Scientist: A helical tyrosine stands among methionines and acidic residues on our target, a carrier domain-containing protein from Methylomonas.

The target sequence is: MENMMSMAVYLVIADTLDIDVDEIYPDSNLKQDLGMTSAVQHELDQSIMEMFNNFQVDFSRANTVRDVVQQIAKVTVH

The starting antibody Fv is: VH: QVQLVQSGAEVKKPGASVKVSCKASGYTFTRYTIHWVRQAPGQGLEWMGYIYAKSGNTKYAQNFQDRVTMTRDTSISTAYMELSRLRSDDTAVYYCARRPDARTFKDGLDYWGQGTTVTVSS VL: DIVMSQSPSSLSASVGDRVTITCKSSQSVLLSHININLLAWYQQKPGKSPKLLIYWASNRESGVPDRFSGSGSGTDFTLTISSLQPEDFATYYCQQLLGSYTFGQGTKLEIK

The two are predicted to dock like this:
Amino acid sequence: MENMMSMAVYLVIADTLDIDVDEIYPDSNLKQDLGMTSAVQHELDQSIMEMFNNFQVDFSRANTVRDVVQQIAKVTVH
Amino acid sequence: QVQLVQSGAEVKKPGASVKVSCKASGYTFTRYTIHWVRQAPGQGLEWMGYIYAKSGNTKYAQNFQDRVTMTRDTSISTAYMELSRLRSDDTAVYYCARRPDARTFKDGLDYWGQGTTVTVSS
Amino acid sequence: DIVMSQSPSSLSASVGDRVTITCKSSQSVLLSHININLLAWYQQKPGKSPKLLIYWASNRESGVPDRFSGSGSGTDFTLTISSLQPEDFATYYCQQLLGSYTFGQGTKLEIK
């Protein structure tokens, strides 16, 4: 369950940023390392909302891929 | 319901180029990548590259890097693979295949086109 | 590029047999930070396109019979057919999806 959720989040980030998933690490900075623009962030928000019951990531508190995964993990706990 | 339909067979001379099309239906084309894989007669599968349908960004296998171009036209949900400077050992069946949307929690190349036979002979 | 090596290159078996096919990668295909192996198995019959059987080393694709199973991690992977059926005679390929997306050379499974 948790591995599948994490894998799906990584794959969506990779797809939205047009990069291979093996280029994404937990410590990767979304803006500086992966090149996330405002337009890409909006698209990522829409994908995450579709997957996770309209959850919106708080990007003021999410600088890394791990930060995004951690926010989503908190709302998908049993 | 997902379907990838490829263009018909091609016969080419050495030195020419070939452009194979792959029309997608039954899913949101711009959310997936299209991979190209070829198979020479009696041989195994050889990965050639992929294209992100939304952005048009590509990645090519090292040994095709300088001869292959992958493009797409999102208005007609169609991907293209062009191979230039053809040689007789480029004779193969060329497949397009889709990698699933991550939101479905799946992976692999889940749907394949029917294949396009390209024959390169003098 | 990651080289994928399958063994055996071919084998003969009878309906009802248990068959195992191995795939070894030249380097790990484990995406270690989320502990998932980026490895798939395909079946291909003569004149047909490949068909996805297994993804992430051990997950069966929809519609694939449960006699097909995948196992392994890192560099060593196995596809098992627990009770071979007449429709299972085909060529089988592994593929890594970590970076260079390379396929194994194939294993041809023939009726004995």
């Amino acid at each position: 369950m948790e591995n599948m959720m994490s894998m799906a989040v990584y794959l969506v980030i990779a797809d939205t940023l047009d990069i291979d998933v093996d280029e994404i690490y937990p410590d990767s900075n979304l803006k500086q390392d992966l090149g996330m623009t405002s337009a890409v962030q909006h698209e990522l928000d829409q994908s995450i909302m579709e997957m996770f019951n309209n959850f919106q990531v708080d990007f003021s508190r999410a600088n890394t891929v791990r930060d995004v995964v951690q926010q989503i993990a908190k709302v998908t706990v049993h | 319901q997902v379907q990838l339909v490829q263009s018909g067979a091609e016969v080419k001379k050495p030195g020419a180029s070939v452009k194979v099309s792959c029309k997608a239906s039954g899913y949101t084309f711009t959310r997936y990548t299209i991979h190209w894989v070829r198979q020479a007669p009696g041989q195994g599968l050889e990965w050639m590259g992929y294209i992100y349908a939304k952005s048009g960004n590509t990645k090519y296998a090292q040994n095709f890097q300088d001869r292959v171009t992958m493009t797409r036209d999102t208005s007609i949900s169609t991907a293209y693979m062009e191979l230039s400077r053809l040689r007789s050992d480029d004779t193969a069946v060329y497949y397009c295949a889709r990698r699933p949307d991550a939101r479905t929690f799946k992976d692999g190349l889940d749907y394949w086109g029917q294949g396009t036979t390209v024959t390169v002979s003098s | 590029d990651i080289v994928m090596s399958q063994s055996p290159s071919s084998l003969s078996a009878s309906v009802g047999d248990r068959v195992t096919i191995t795939c070894k990668s030249s380097q790990s295909v484990l995406l270690s930070h989320i502990n998932i192996n980026l490895l798939a198995w395909y079946q291909q019959k003569p004149g047909k396109s490949p068909k996805l059987l297994i993804y992430w080393a051990s997950n069966r694709e929809s519609g694939v019979p449960d006699r097909f199973s995948g196992s392994g991690s890192g560099t060593d992977f196995t596809l098992t057919i627990s009770s071979l059926q007449p429709e299972d005679f085909a060529t089988y390929y592994c593929q890594q999806l970590l970076g260079s997306y390379t396929f194994g050379q194939g294993t041809k499974l023939e009726i004995k």

Colleague: Every complex here is modeled, and every binding outcome is a prediction drawn from those models, not a measurement. H: and L: mark the antibody's heavy and light chains, unprefixed residues belong to the target, and numbering is sequential along each chain.

Scientist: Each round is compared with the best design so far, the parent sequence. What does H:R103Q do in CDR-H3?

Colleague: Predicted binding is greatly reduced. The arginine forms a salt bridge with E50, hydrogen-bonds to S47 and rests against M51. Glutamine is shorter and neutral, so it may lack the reach or charge, though the variant has no reliable pose to inspect.

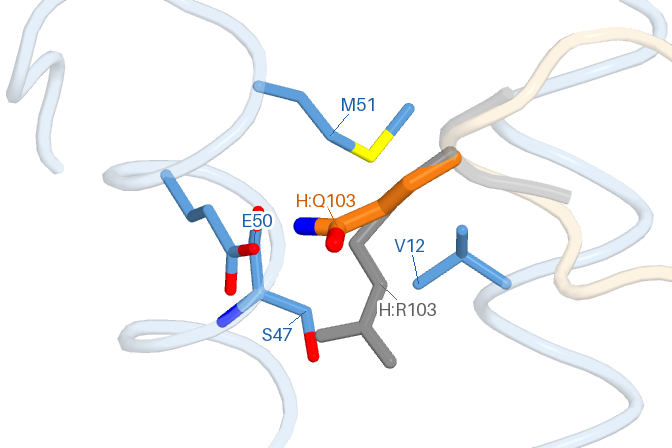
H:R103Q is overlaid on the parent pose, with the old side chain gray, the new one orange, and target V12, S47, E50 and M51 blue. In every panel, a dashed line is a polar contact in that particular model; the description keeps to bonds found in a majority of the models.

Scientist: And a ring there, H:R103Y?

Colleague: It also underperforms badly in silico, with no dependable pose. Bulk alone apparently cannot replace arginine's flexible, charged side chain, so H:R103 stays.

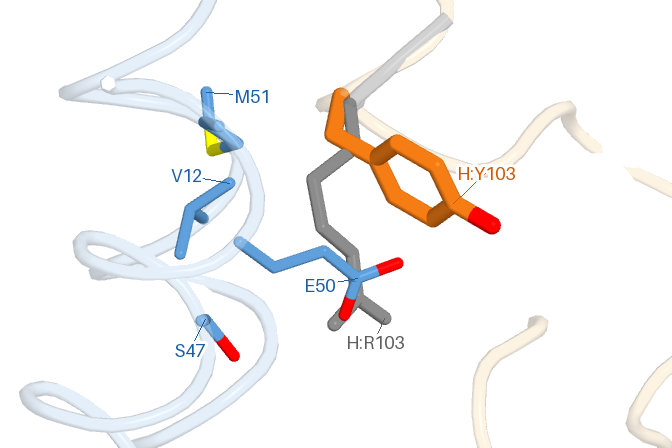
H:R103Y is overlaid on the parent pose beside V12, S47, E50 and M51.

Scientist: What about L:W56D in CDR-L2?

Colleague: It is predicted to bind far worse. Tryptophan lies against M4 and M7. The variant cannot be placed with confidence, but a small, charged aspartate probably suits those nonpolar methionines poorly.

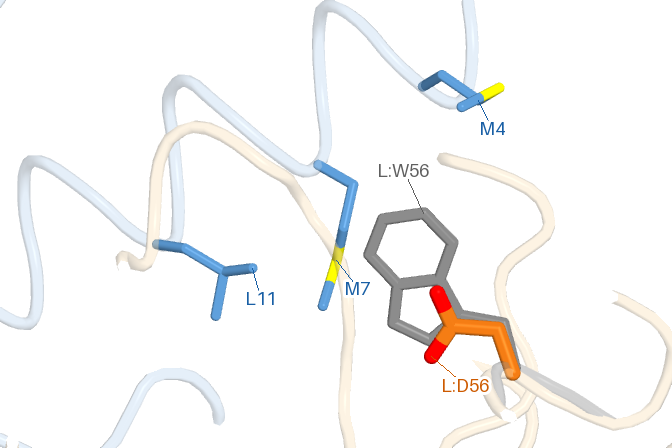
L:W56D is overlaid on the parent pose near M4, M7 and L11.

Scientist: How does L:W56M compare?

Colleague: Predicted binding is essentially unchanged. Methionine keeps the M7 contact and gives up M4, while H:F105 replaces L:L38 against M7. A long nonpolar side chain seems adequate, but the parent sequence keeps tryptophan.

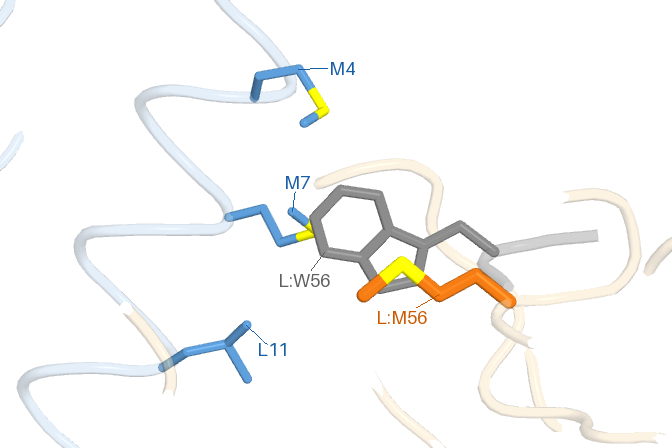
L:W56M appears with M4, M7 and L11.

Scientist: What happens with H:S55T in CDR-H2?

Colleague: It performs about the same in silico, so serine remains. Serine hydrogen-bonds to D18, whereas threonine makes no consistent contact. Among other shifts, H:Y52 trades a hydrogen bond to the I19 backbone for one to D15, so gains and losses may cancel.

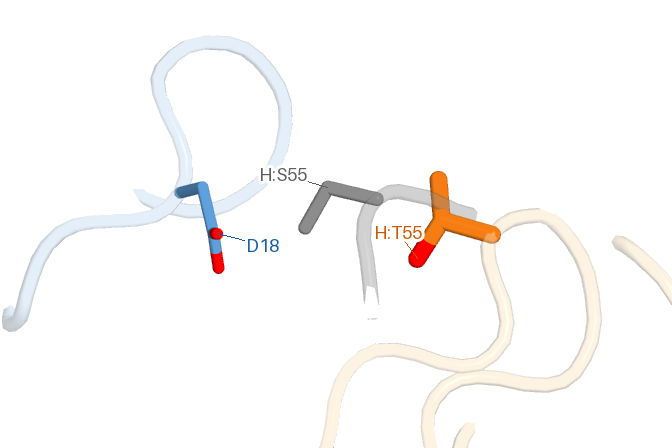
H:S55T is shown beside D18.

Scientist: And L:Y101H in CDR-L3?

Colleague: Predicted binding is improved, and this becomes the parent sequence. Tyrosine hydrogen-bonds to D20, which histidine only grazes. Elsewhere, L:W56 gains contact with L11, but H:R103 loses its E50 salt bridge and H:D101 comes near the similarly charged D15. These contacts do not readily explain the gain.

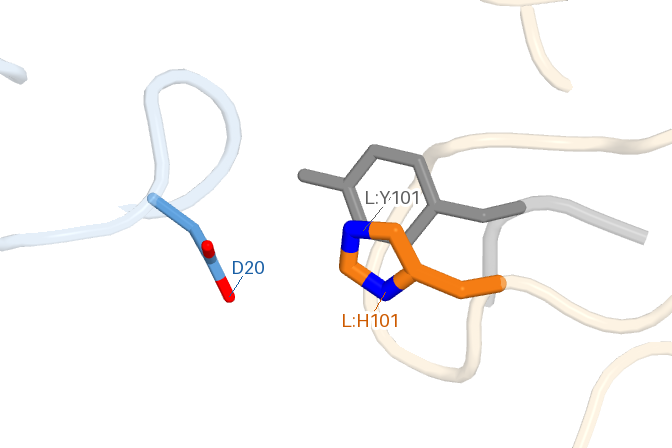
L:Y101H is shown beside D20.

Scientist: Back in CDR-H3, what does H:A102L do?

Colleague: It outperforms the parent sequence in silico and is carried forward. Both residues touch L11, and alanine's backbone hydrogen bond to D15 is lost. Leucine may cover the nonpolar surface more fully, and new hydrogen bonds from H:Y52 to D20 could contribute.

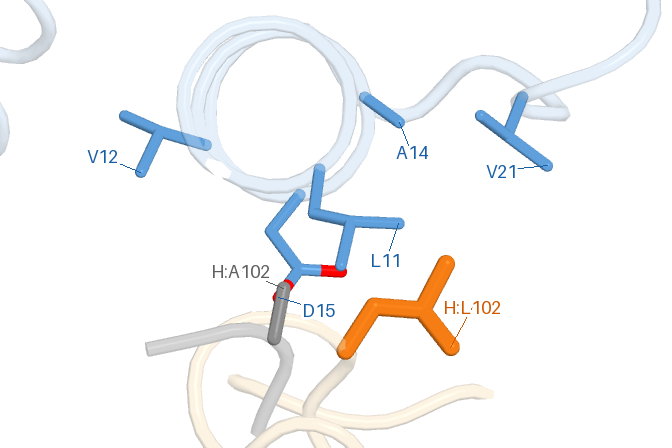
H:A102L appears among L11, V12, A14, D15 and V21.

Scientist: What if that position takes a histidine, H:L102H?

Colleague: Predicted binding is about level, so leucine stays. Histidine keeps the L11 contact and hydrogen-bonds to D15 through both backbone and side chain. The cost of stripping water from polar groups may offset those bonds.

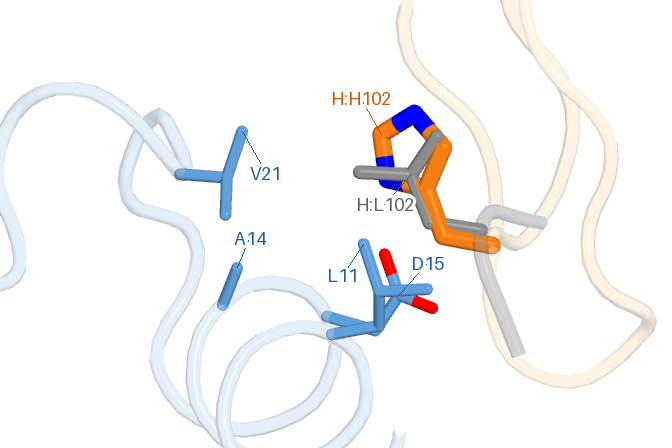
H:L102H appears with L11, A14, D15 and V21.

Scientist: How does L:L98K fare in CDR-L3?

Colleague: It is predicted to bind better and joins the parent sequence. Leucine and lysine both lie against D22. No salt bridge appears, but a positive charge plausibly suits this acidic stretch, which includes D20 and E23.

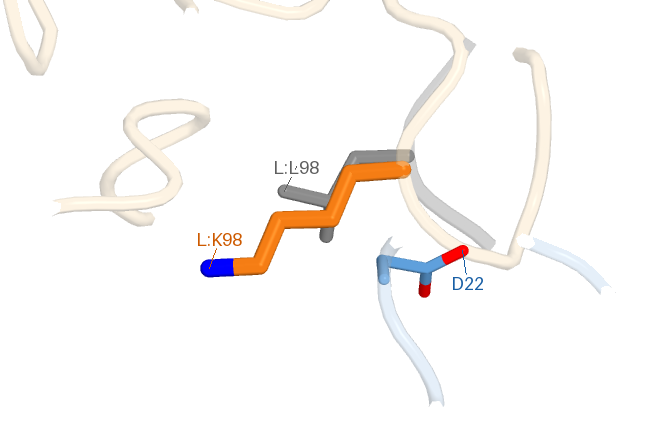
L:L98K is shown next to D22.

Scientist: What about the substitution L:W56V?

Colleague: Predicted binding is sharply reduced, and no trustworthy pose emerges. In this parent sequence, tryptophan contacts L11. Since methionine is tolerated on an earlier background, being nonpolar seems insufficient, and short, branched valine may simply not reach.

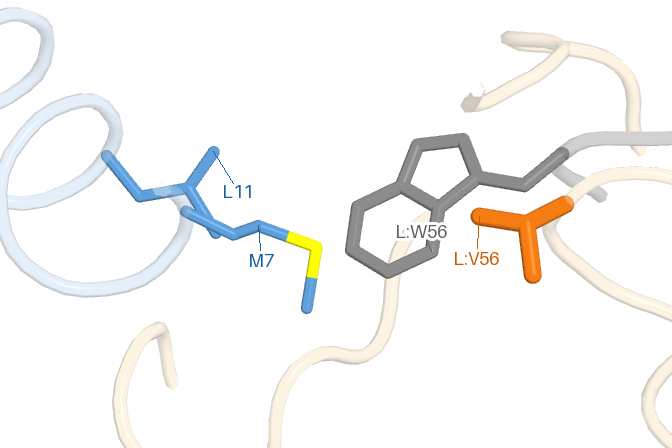
L:W56V is overlaid on the parent pose near M7 and L11.

Scientist: Moving to CDR-L1, what does L:I36H do?

Colleague: It underperforms by a wide margin in silico. Histidine touches M7 as isoleucine does, but other contacts rearrange. Despite some gains, L:H33 loses P26, L:L38 loses V21 and L:W56 loses L11. A polar ring may unsettle the surrounding hydrophobic packing.

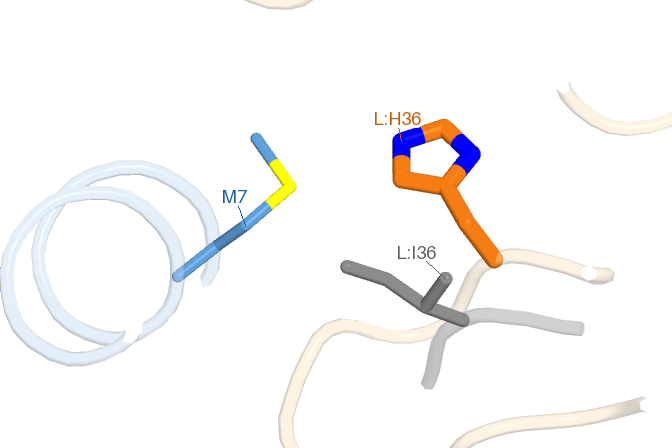
L:I36H is shown against M7.

Scientist: And L:H33M, in the same loop?

Colleague: That variant is predicted to bind worse. Histidine nestles against Y10 and P26 and hydrogen-bonds to the I24 backbone. Methionine keeps P26 and exchanges Y10 for Y25, but loses the hydrogen bond, which may be the cost.

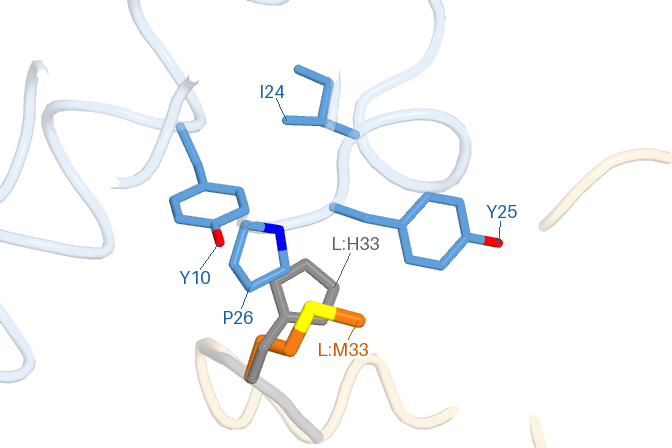
L:H33M appears with Y10, I24, Y25 and P26.

Scientist: What comes of H:L102F?

Colleague: Predicted binding is roughly unchanged, and leucine is retained. Phenylalanine extends beyond L11 to A14, D15 and V21. With leucine, histidine and phenylalanine all comparable, outgrowing alanine seems to matter more than adding further contacts.

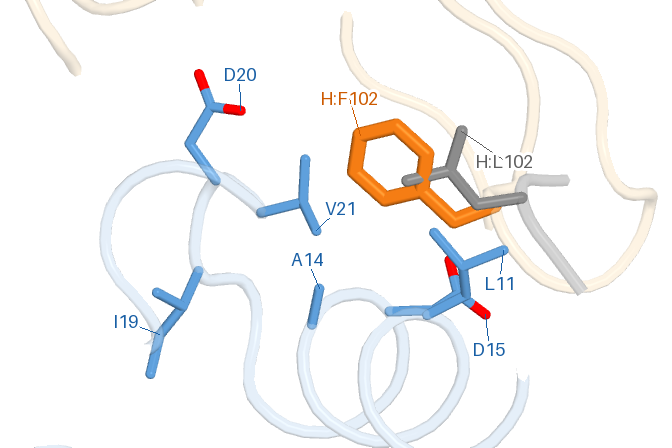
H:L102F appears among L11, A14, D15, I19, D20 and V21.

Scientist: How about L:G99S in CDR-L3?

Colleague: Predicted binding is reduced. The glycine backbone hydrogen-bonds to D22, while serine merely brushes that residue. Adding a side chain may disfavor the backbone shape that the bond requires.

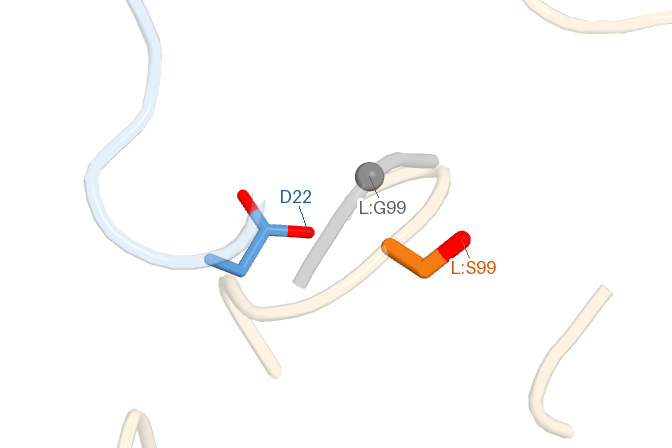
L:G99S is shown beside D22.

Scientist: What does L:H33I give?

Colleague: It underperforms in silico. Isoleucine preserves the contacts with both Y10 and P26 but, like methionine, lacks the bond to the I24 backbone. That shared loss suggests the hydrogen bond is histidine's advantage.

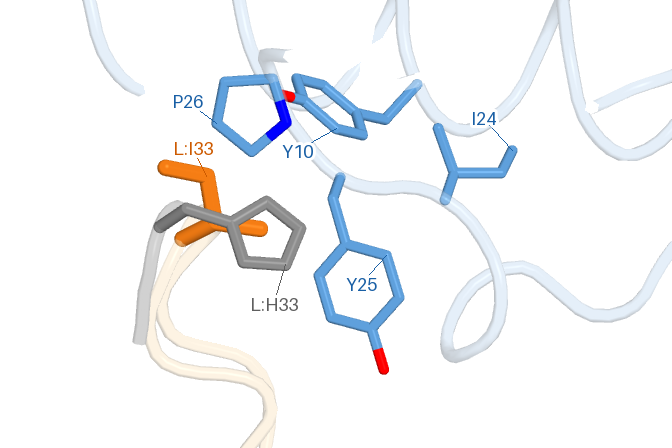
L:H33I appears with Y10, I24, Y25 and P26.

Scientist: And H:D101L in CDR-H3?

Colleague: It is predicted to bind better and is kept. Aspartate holds a negative charge near D15, whereas leucine rests against it uncharged. H:L102 and H:R103 gain backbone hydrogen bonds to D15, and H:R103 also reaches L11. Removing the repulsion probably lets the loop settle onto the helix.

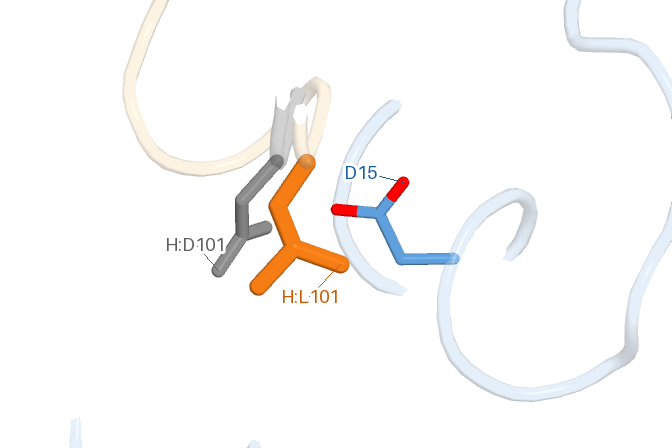
H:D101L is shown next to D15.

Scientist: Which design ranks highest overall?

Colleague: The one combining H:D101L/H:A102L/L:L98K/L:Y101H, which is predicted to bind far better than the start.

Its sequence is: VH: QVQLVQSGAEVKKPGASVKVSCKASGYTFTRYTIHWVRQAPGQGLEWMGYIYAKSGNTKYAQNFQDRVTMTRDTSISTAYMELSRLRSDDTAVYYCARRPLLRTFKDGLDYWGQGTTVTVSS VL: DIVMSQSPSSLSASVGDRVTITCKSSQSVLLSHININLLAWYQQKPGKSPKLLIYWASNRESGVPDRFSGSGSGTDFTLTISSLQPEDFATYYCQQLKGSHTFGQGTKLEIK

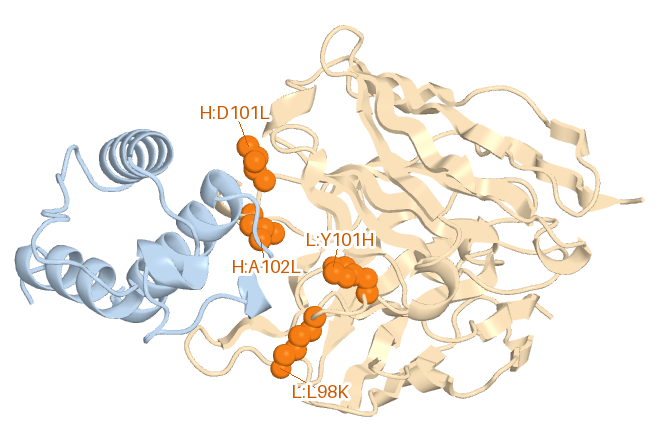
The whole final complex shows the target in pale blue, the binder in pale orange, and side chains that differ from the start as orange spheres.

Scientist: So what does this target want from a binder?

Colleague: The predictions favor largely nonpolar cover over M7 and L11: isoleucine at L:36, tryptophan or perhaps methionine at L:56, and something larger than alanine at H:102. They also favor arginine at H:103 reaching S47, histidine at L:33 bonding to the I24 backbone, and glycine at L:99 bonding to D22. Histidine is preferred to tyrosine at L:101, for unclear reasons.

Along the acidic surface, they favor neutral leucine at H:101 and positive lysine at L:98. H:K54, H:K59 and H:R99 add modeled salt bridges there, though no round tests them. The things to avoid are a negative charge facing D15, short side chains at L:56, a polar ring at L:36, and nonpolar replacements for L:H33.